# Fitting a nanobody to a bacterial ester cyclase

This site on a bacterial ester cyclase sets a methionine-rich, nonpolar surface beside charged side chains and exposed backbone. A binder has to cover the greasy part closely while compensating any polar group that it takes out of water. The binder here is a nanobody, and each trial makes substitutions in the incumbent, the best design so far. All structures and binding effects described here are computed, not measured.

Target sequence: MRRFIDEVWNKGNVDVADEIFHPEASSPSAPALPLGAEGVKFIVKMMRDAFSDYWMEITHIVAEDDRVAARFRQGGTHDGDLMGIAPTGKKVEWTEIGVLRIADGKVVESWYDVDMLGLMGQLGVGGSGGGN

Starting nanobody: QVQLQESGGGSVQAGGSLTLSCAASGYTDYVVRMGWFRQAPGKENEGVAAIFVIFNDPTYADSVKGRFTISRDNAKDTVYLRMNSLKPEDTAIYYCASYTRNPTTGKNKEYWGQGTQVTVSS

Modelled complex:
Amino acid sequence: MRRFIDEVWNKGNVDVADEIFHPEASSPSAPALPLGAEGVKFIVKMMRDAFSDYWMEITHIVAEDDRVAARFRQGGTHDGDLMGIAPTGKKVEWTEIGVLRIADGKVVESWYDVDMLGLMGQLGVGGSGGGN
Amino acid sequence: QVQLQESGGGSVQAGGSLTLSCAASGYTDYVVRMGWFRQAPGKENEGVAAIFVIFNDPTYADSVKGRFTISRDNAKDTVYLRMNSLKPEDTAIYYCASYTRNPTTGKNKEYWGQGTQVTVSS
């Protein structure tokens, strides 16, 4: 887990994800993502393009049997396009919980819950009147 | 070629309900956000509701919270807007929009439908 966060998310070495994820790893909580490492690579690239000073840290990590669960803090300055949202210049911080199932030393399933409402609220999107 | 086609518009009395659909096809990049915008005569374009496709999280304008619900069919590139408790001020042309991102180059693109009229009489 810690190497994944440090290399892929914090440094942008997205090809490290190919060593960590099974080629057919699924994301049941985000079924629109492609299988394997391609989904996580897409998300990391998107976040790092949107937040030039992007960072992520593990706040809690637990393991039981073949599952690893972690809570994350992440943040940055919104200075790039984020899913069609023009740069706001705001410095933001939001949380995420992830659960990974491991088989044969590789991630085979992942579940994510991201505080998107908190993020969008800090950016001034969605909770206020008027347009997006 | 990306195409967005709205349907489900029409006329309804105040307090009524309508459900809009936006069928999308032809994407070559990843869809990251889809949403509904509206424009009443003499007014600026206003965001109504959007869904972040990857996270499946909706957002709403304050004027429609509690009355409108956006949803997406996970198996299809179709987004829906269920509109309840409609008011005369909801009268507008409703446009579907989508935002894509190329997974290799990071290039973003925006696509719009032709619009569907919703008329709410008092």

Numbering runs sequentially along each chain and follows no antibody scheme. Of the nanobody's three binding loops, CDR1 lies against target Phe42, Met46 and Met83. CDR2 covers nonpolar residues that include target Met116 and Met120, while CDR3 reaches target Asp49 and Asp81.

## Trial 1: Y30L + I54V

What happens when one side chain shrinks in CDR1 and another in CDR2?

The modelled interface is about as good as before, and the starting design stays. Binder Leu30 keeps the tyrosine's contact with target Phe42 but loses Pro34. Binder Val54 still touches target Leu33 and Ile43 but no longer Phe42, while binder Phe55 picks up target Met46. The lost contacts may be minor, or offset by the new one.

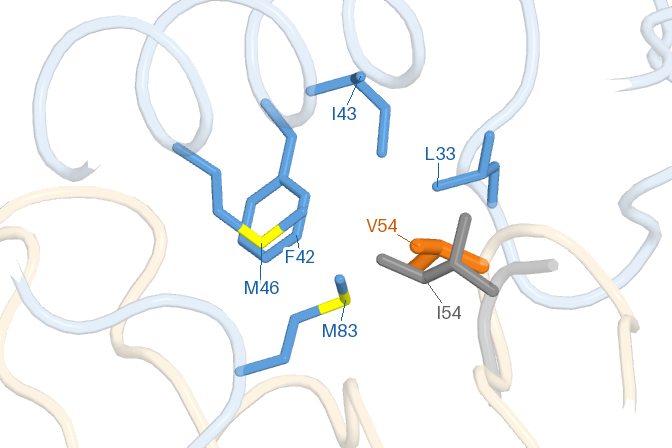
I54V, with the old side chain in gray, the new one in orange, and target Leu33, Phe42, Ile43, Met46 and Met83 in blue. Each close-up shows one of several predicted models, with close polar atoms joined by dashes; only those that persist from model to model count as bonds in the text.

## Trial 2: F52Y + R101Y

How does the design respond to tyrosines in CDR2 and CDR3?

The modelled interface holds level, so neither is kept. Binder Tyr52 meets target Met83, Met116 and Met120, as phenylalanine does. Binder Tyr101 trades arginine's salt bridge with target Asp49 for hydrogen bonds to that residue and to the backbone of target Lys45 and Met46. Binder Asn108 loses its hydrogen bond to target Asp81, so gains and losses plausibly cancel.

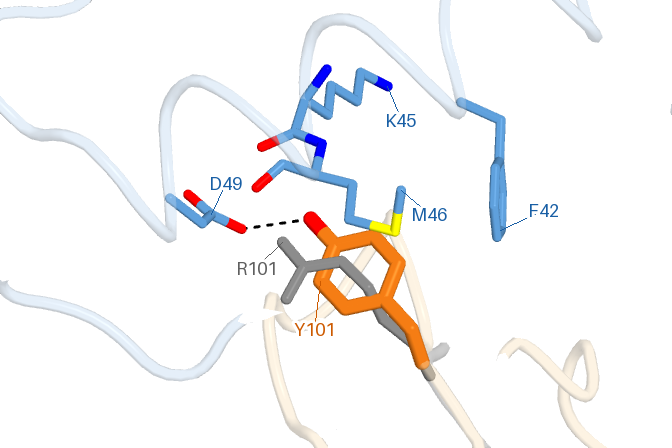
R101Y beside target Phe42, Lys45, Met46 and Asp49.

## Trial 3: R33P + R101H

What follows when two arginines become proline and histidine?

The modelled interface deteriorates sharply, and the pair is dropped. In the incumbent, binder Arg33 rests on target Met83 and Ile85, and binder Arg101 pairs with target Asp49. The variant cannot be placed reliably. Proline may distort CDR1, and histidine is shorter than arginine and mostly uncharged, but their effects cannot be separated.

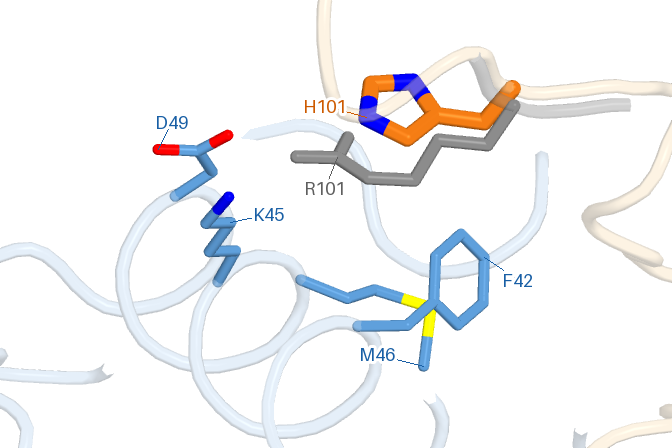
R101H overlaid on the earlier design's pose, with target Phe42, Lys45, Met46 and Asp49.

## Trial 4: R101Y

What does tyrosine at binder position 101 do alone?

It leaves the modelled interface about even, and the starting design remains the incumbent. Like arginine, it lies against target Phe42, Met46 and Asp49, and the hydrogen bonds of trial 2 again replace the salt bridge. Binder Pro103 gains target Lys45, but binder Arg33 leaves target Met83, and the hydrogen bond from binder Asn108 to target Asp81 disappears once more.

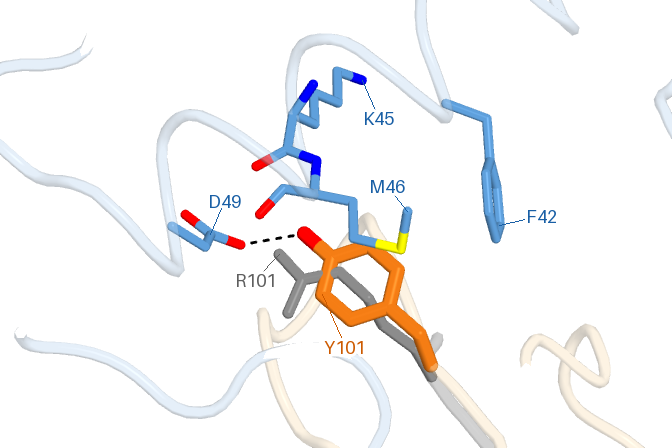
R101Y among target Phe42, Lys45, Met46 and Asp49.

## Trial 5: F52R

How does arginine fare in place of a CDR2 phenylalanine?

A large deterioration of the modelled interface follows, so binder Phe52 stays. Its ring sits among target Met83, Met116 and Met120, whose flexible, sulfur-containing side chains suit an aromatic partner. The variant has no dependable pose. The likely cost is putting a charge into a nonpolar patch.

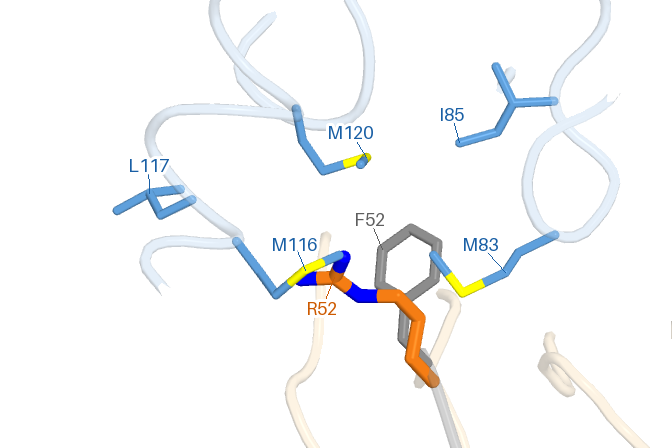
F52R superimposed on the earlier design's pose, near target Met83, Ile85, Met116, Leu117 and Met120.

## Trial 6: V32S

What is the effect of a small polar residue at this CDR1 position?

The modelled interface deteriorates, and serine is not adopted. Binder Val32 touches target Phe42, Met46 and Met83, whereas the variant's placement is uncertain. Serine probably fills less of this space and brings a hydroxyl into greasy surroundings.

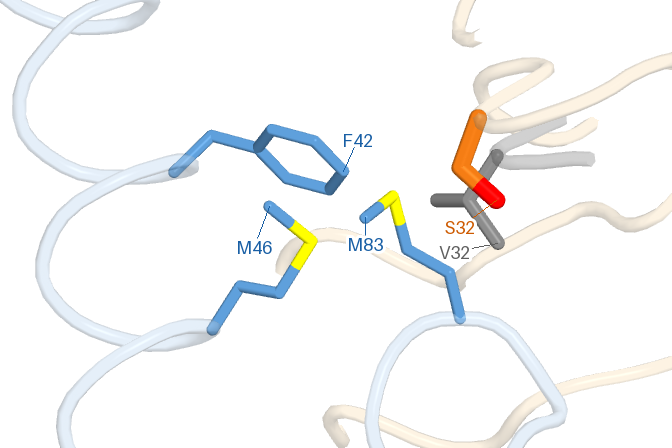
V32S with target Phe42, Met46 and Met83.

## Trial 7: I54V + F55L

What comes of trimming two neighboring nonpolar residues in CDR2?

Together they make the modelled interface deteriorate, and both are discarded. Binder Ile54 covers target Leu33, Phe42 and Ile43, and binder Phe55 spans target Met47, Met83, Val114 and Met116. No trustworthy contacts are available for the variant. Because I54V is tolerated in trial 1, losing the ring is the likelier cause, though neither substitution is tested alone.

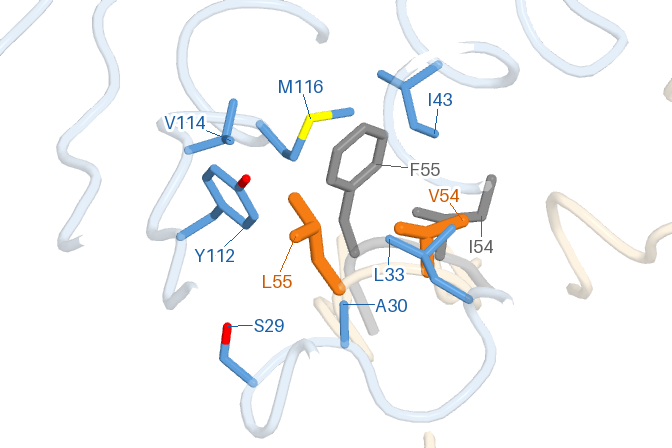
I54V + F55L near target residues including Leu33, Ile43, Val114 and Met116.

## Trial 8: R101Y + N108T

How does binder Tyr101 behave with a threonine further along CDR3?

The modelled interface improves, and this variant becomes the incumbent. Tyr101 again exchanges the salt bridge for hydrogen bonds to target Asp49 and the backbone of target Lys45 and Met46. Binder Thr108 holds the hydrogen bond to target Asp81 that asparagine loses in trials 2 and 4. Since R101Y alone is neutral, N108T makes the difference in this setting, perhaps by preserving that bond.

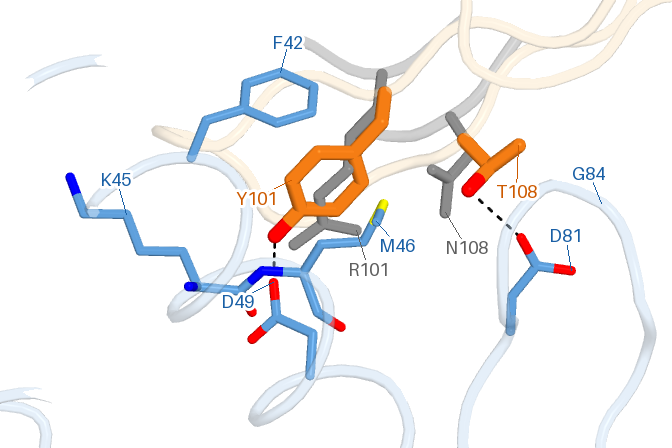
R101Y + N108T with target Phe42, Lys45, Met46, Asp49, Asp81 and Gly84.

## Trial 9: R33I + E110S

What happens when CDR1 and CDR3 each give up a charge?

The modelled interface deteriorates severely, leaving the incumbent in place. There, binder Arg33 touches target Met83 and hydrogen-bonds to the backbone of target Gly129, while binder Glu110 only grazes target Asn132. The variant finds no convincing position. Isoleucine's side chain cannot donate a hydrogen bond, which may matter, but E110S could also contribute.

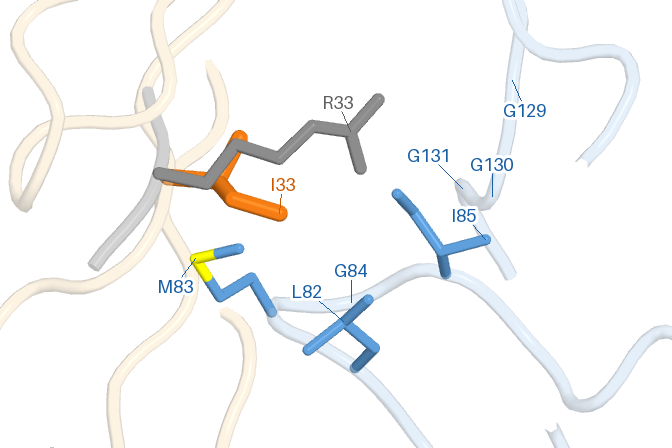
R33I laid onto the earlier design's pose, near target residues including Met83, Gly84, Ile85 and Gly129.

## Trial 10: Y30V + G106R

What results from a smaller residue in CDR1 and a longer, charged one in CDR3?

The result is an improved modelled interface, and both substitutions are carried forward. Binder Gly106 hardly reaches target Asp49, but arginine forms a salt bridge with it, lies along target Lys45 and hydrogen-bonds to that lysine's backbone. Binder Val30 keeps target Phe42 and swaps target Pro34 for Ala32. Restoring a charged partner for Asp49 is an attractive explanation, although the pair shares the credit.

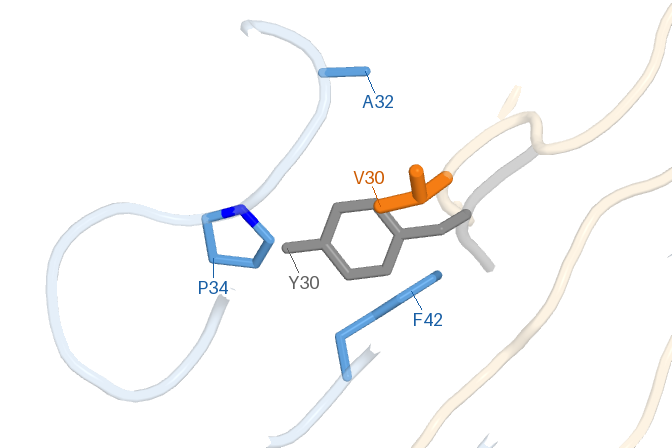
Y30V beside target Ala32, Pro34 and Phe42.

## Trial 11: Y101E + T108I

How do glutamate and isoleucine compare with two hydroxyl-bearing CDR3 residues?

With them the modelled interface deteriorates, so the incumbent stands. Binder Glu101 still touches target Phe42 and Met46, but lacks tyrosine's hydrogen bonds and may be repelled by target Asp49. Binder Ile108 adds contact with target Met83 and Gly84 while losing the hydrogen bond to Asp81. Binder Arg106 also loses its bond to the target backbone. The gains, including a bond from binder Arg33 to target Gly129, apparently do not compensate.

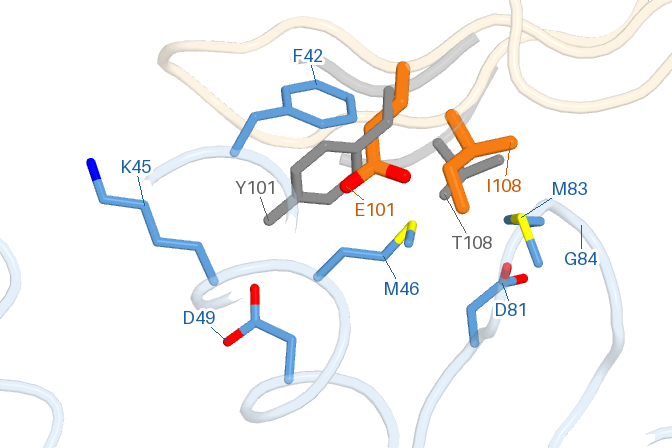
Y101E + T108I with target Phe42, Lys45, Met46, Asp49, Asp81, Met83 and Gly84.

## Trial 12: R106N

What does a neutral amide do at binder position 106?

The modelled interface deteriorates, and arginine is retained. Asparagine touches target Asp49 but makes no salt bridge and misses target Lys45. Binder Tyr101 also loses its hydrogen bonds to target Asp49 and the Met46 backbone. This suggests that arginine both supplies a useful charge and helps seat the loop.

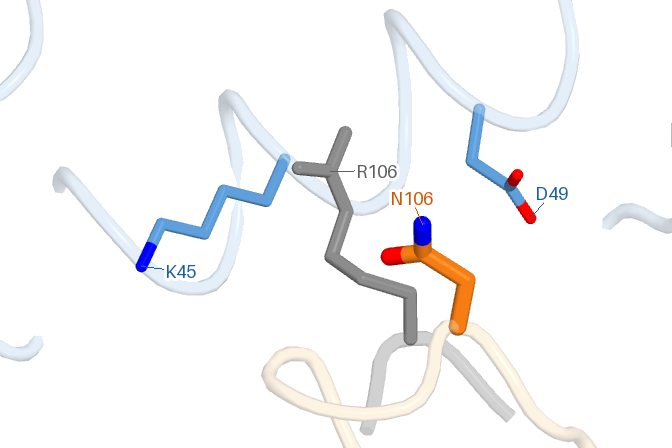
R106N next to target Lys45 and Asp49.

## Trial 13: Y101G

What if binder position 101 has no side chain?

The modelled interface deteriorates greatly, so tyrosine stays. Glycine cannot reproduce the ring's contact with target Phe42 and Met46 or the hydroxyl's hydrogen bonds, and no reliable pose emerges. An empty space and a more flexible CDR3 are both plausible causes.

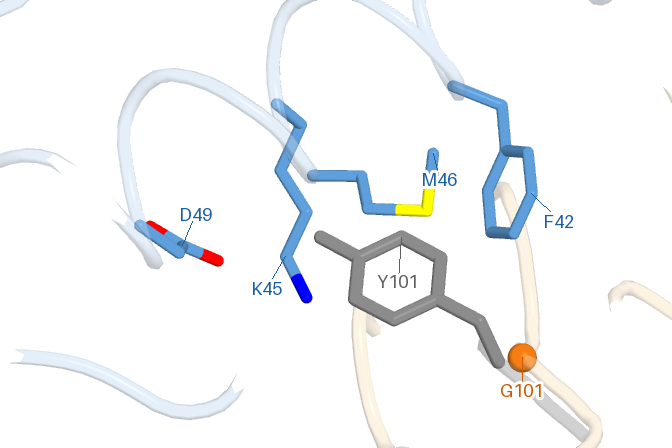
Y101G with target Phe42, Lys45, Met46 and Asp49.

## Trial 14: V32I

How much difference does one extra carbon make at binder position 32?

It brings a steep deterioration in the modelled interface, and valine is kept. Valine sits against target Phe42, Met46 and Met83, but the isoleucine variant's contacts are too uncertain to show what goes amiss. Taken with V32S, the result suggests a tight nonpolar space with little room to spare.

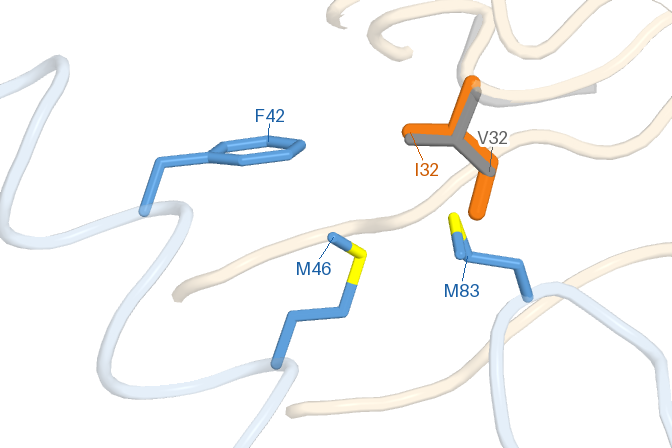
V32I among target Phe42, Met46 and Met83.

## Trial 15: Y101F + R106K

What happens when two CDR3 residues are exchanged for close chemical relatives?

The modelled interface deteriorates drastically, and neither is adopted. Phenylalanine lacks the hydroxyl through which binder Tyr101 bonds to target Asp49 and the nearby backbone. Lysine keeps the charge of binder Arg106 but has less reach and lacks its flat, hydrogen-bonding guanidinium group. With no credible pose for the variant and two changes at once, either or both could be responsible.

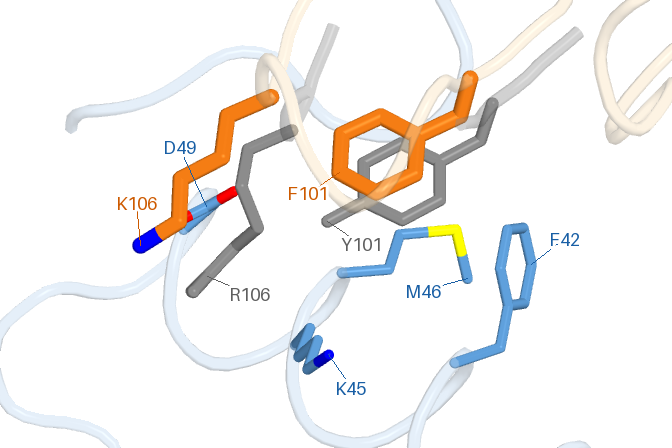
Y101F + R106K beside target Phe42, Lys45, Met46 and Asp49.

## Trial 16: D57Y

What is the effect of replacing a CDR2 aspartate with an aromatic residue?

The modelled interface improves, and Tyr57 joins the incumbent. Aspartate touches only target Met116, whereas tyrosine covers Met116, Leu117 and Met120. Binder Phe52 and Thr59 also gain target Val125, although binder Val32 loses target Met46 and binder Phe55 loses target Met47. A ring probably suits this nonpolar helix better than a carboxylate does.

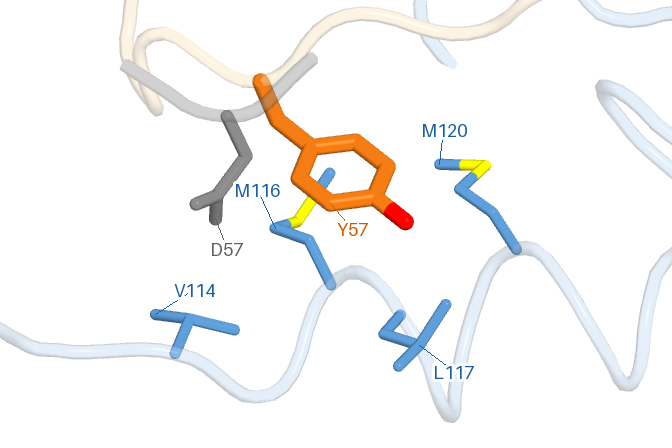
D57Y with target Val114, Met116, Leu117 and Met120.

## The design with Y30V + D57Y + R101Y + G106R + N108T

The best design combines the substitutions from trials 8, 10 and 16. Its modelled interface is greatly improved over the start and is predicted with confidence.

Final nanobody: QVQLQESGGGSVQAGGSLTLSCAASGYTDVVVRMGWFRQAPGKENEGVAAIFVIFNYPTYADSVKGRFTISRDNAKDTVYLRMNSLKPEDTAIYYCASYTYNPTTRKTKEYWGQGTQVTVSS

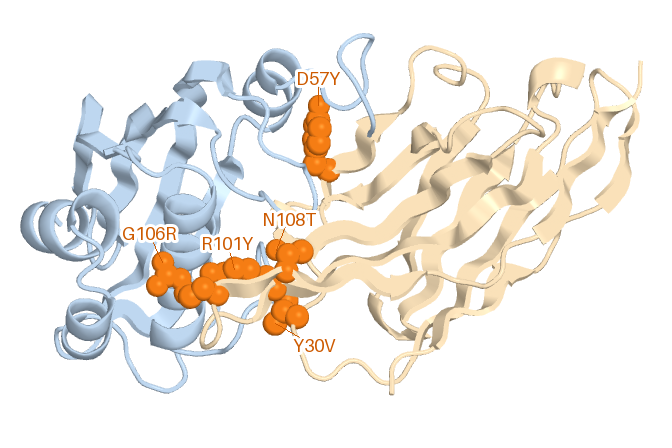
The whole final complex, with the target in pale blue, the binder in pale orange and the side chains that differ from the start as orange spheres.

## What this target wants from a binder

The predictions favor broad nonpolar cover from CDR2, with aromatic residues at binder positions 52, 55 and 57 around target Met83, Met116 and Met120. In CDR1 they favor valine at position 32 over both serine and isoleucine, while position 30 accepts smaller nonpolar residues. Binder Arg33, which in the final model bonds to the backbone of target Met83 and Gly84, seems worth keeping, though it is only replaced alongside other substitutions.

At the polar edge, the favored CDR3 combines Tyr101, Arg106 and Thr108. Tyrosine supplies a ring for target Phe42 and Met46 and a hydroxyl for the helix backbone and target Asp49. Arginine pairs with Asp49, and threonine hydrogen-bonds to target Asp81.

The predictions disfavor a positive charge at binder position 52, trimming positions 54 and 55 together, and stripping hydrogen-bonding groups from CDR3. Even conservative substitutions can carry a large predicted cost where the fit is close.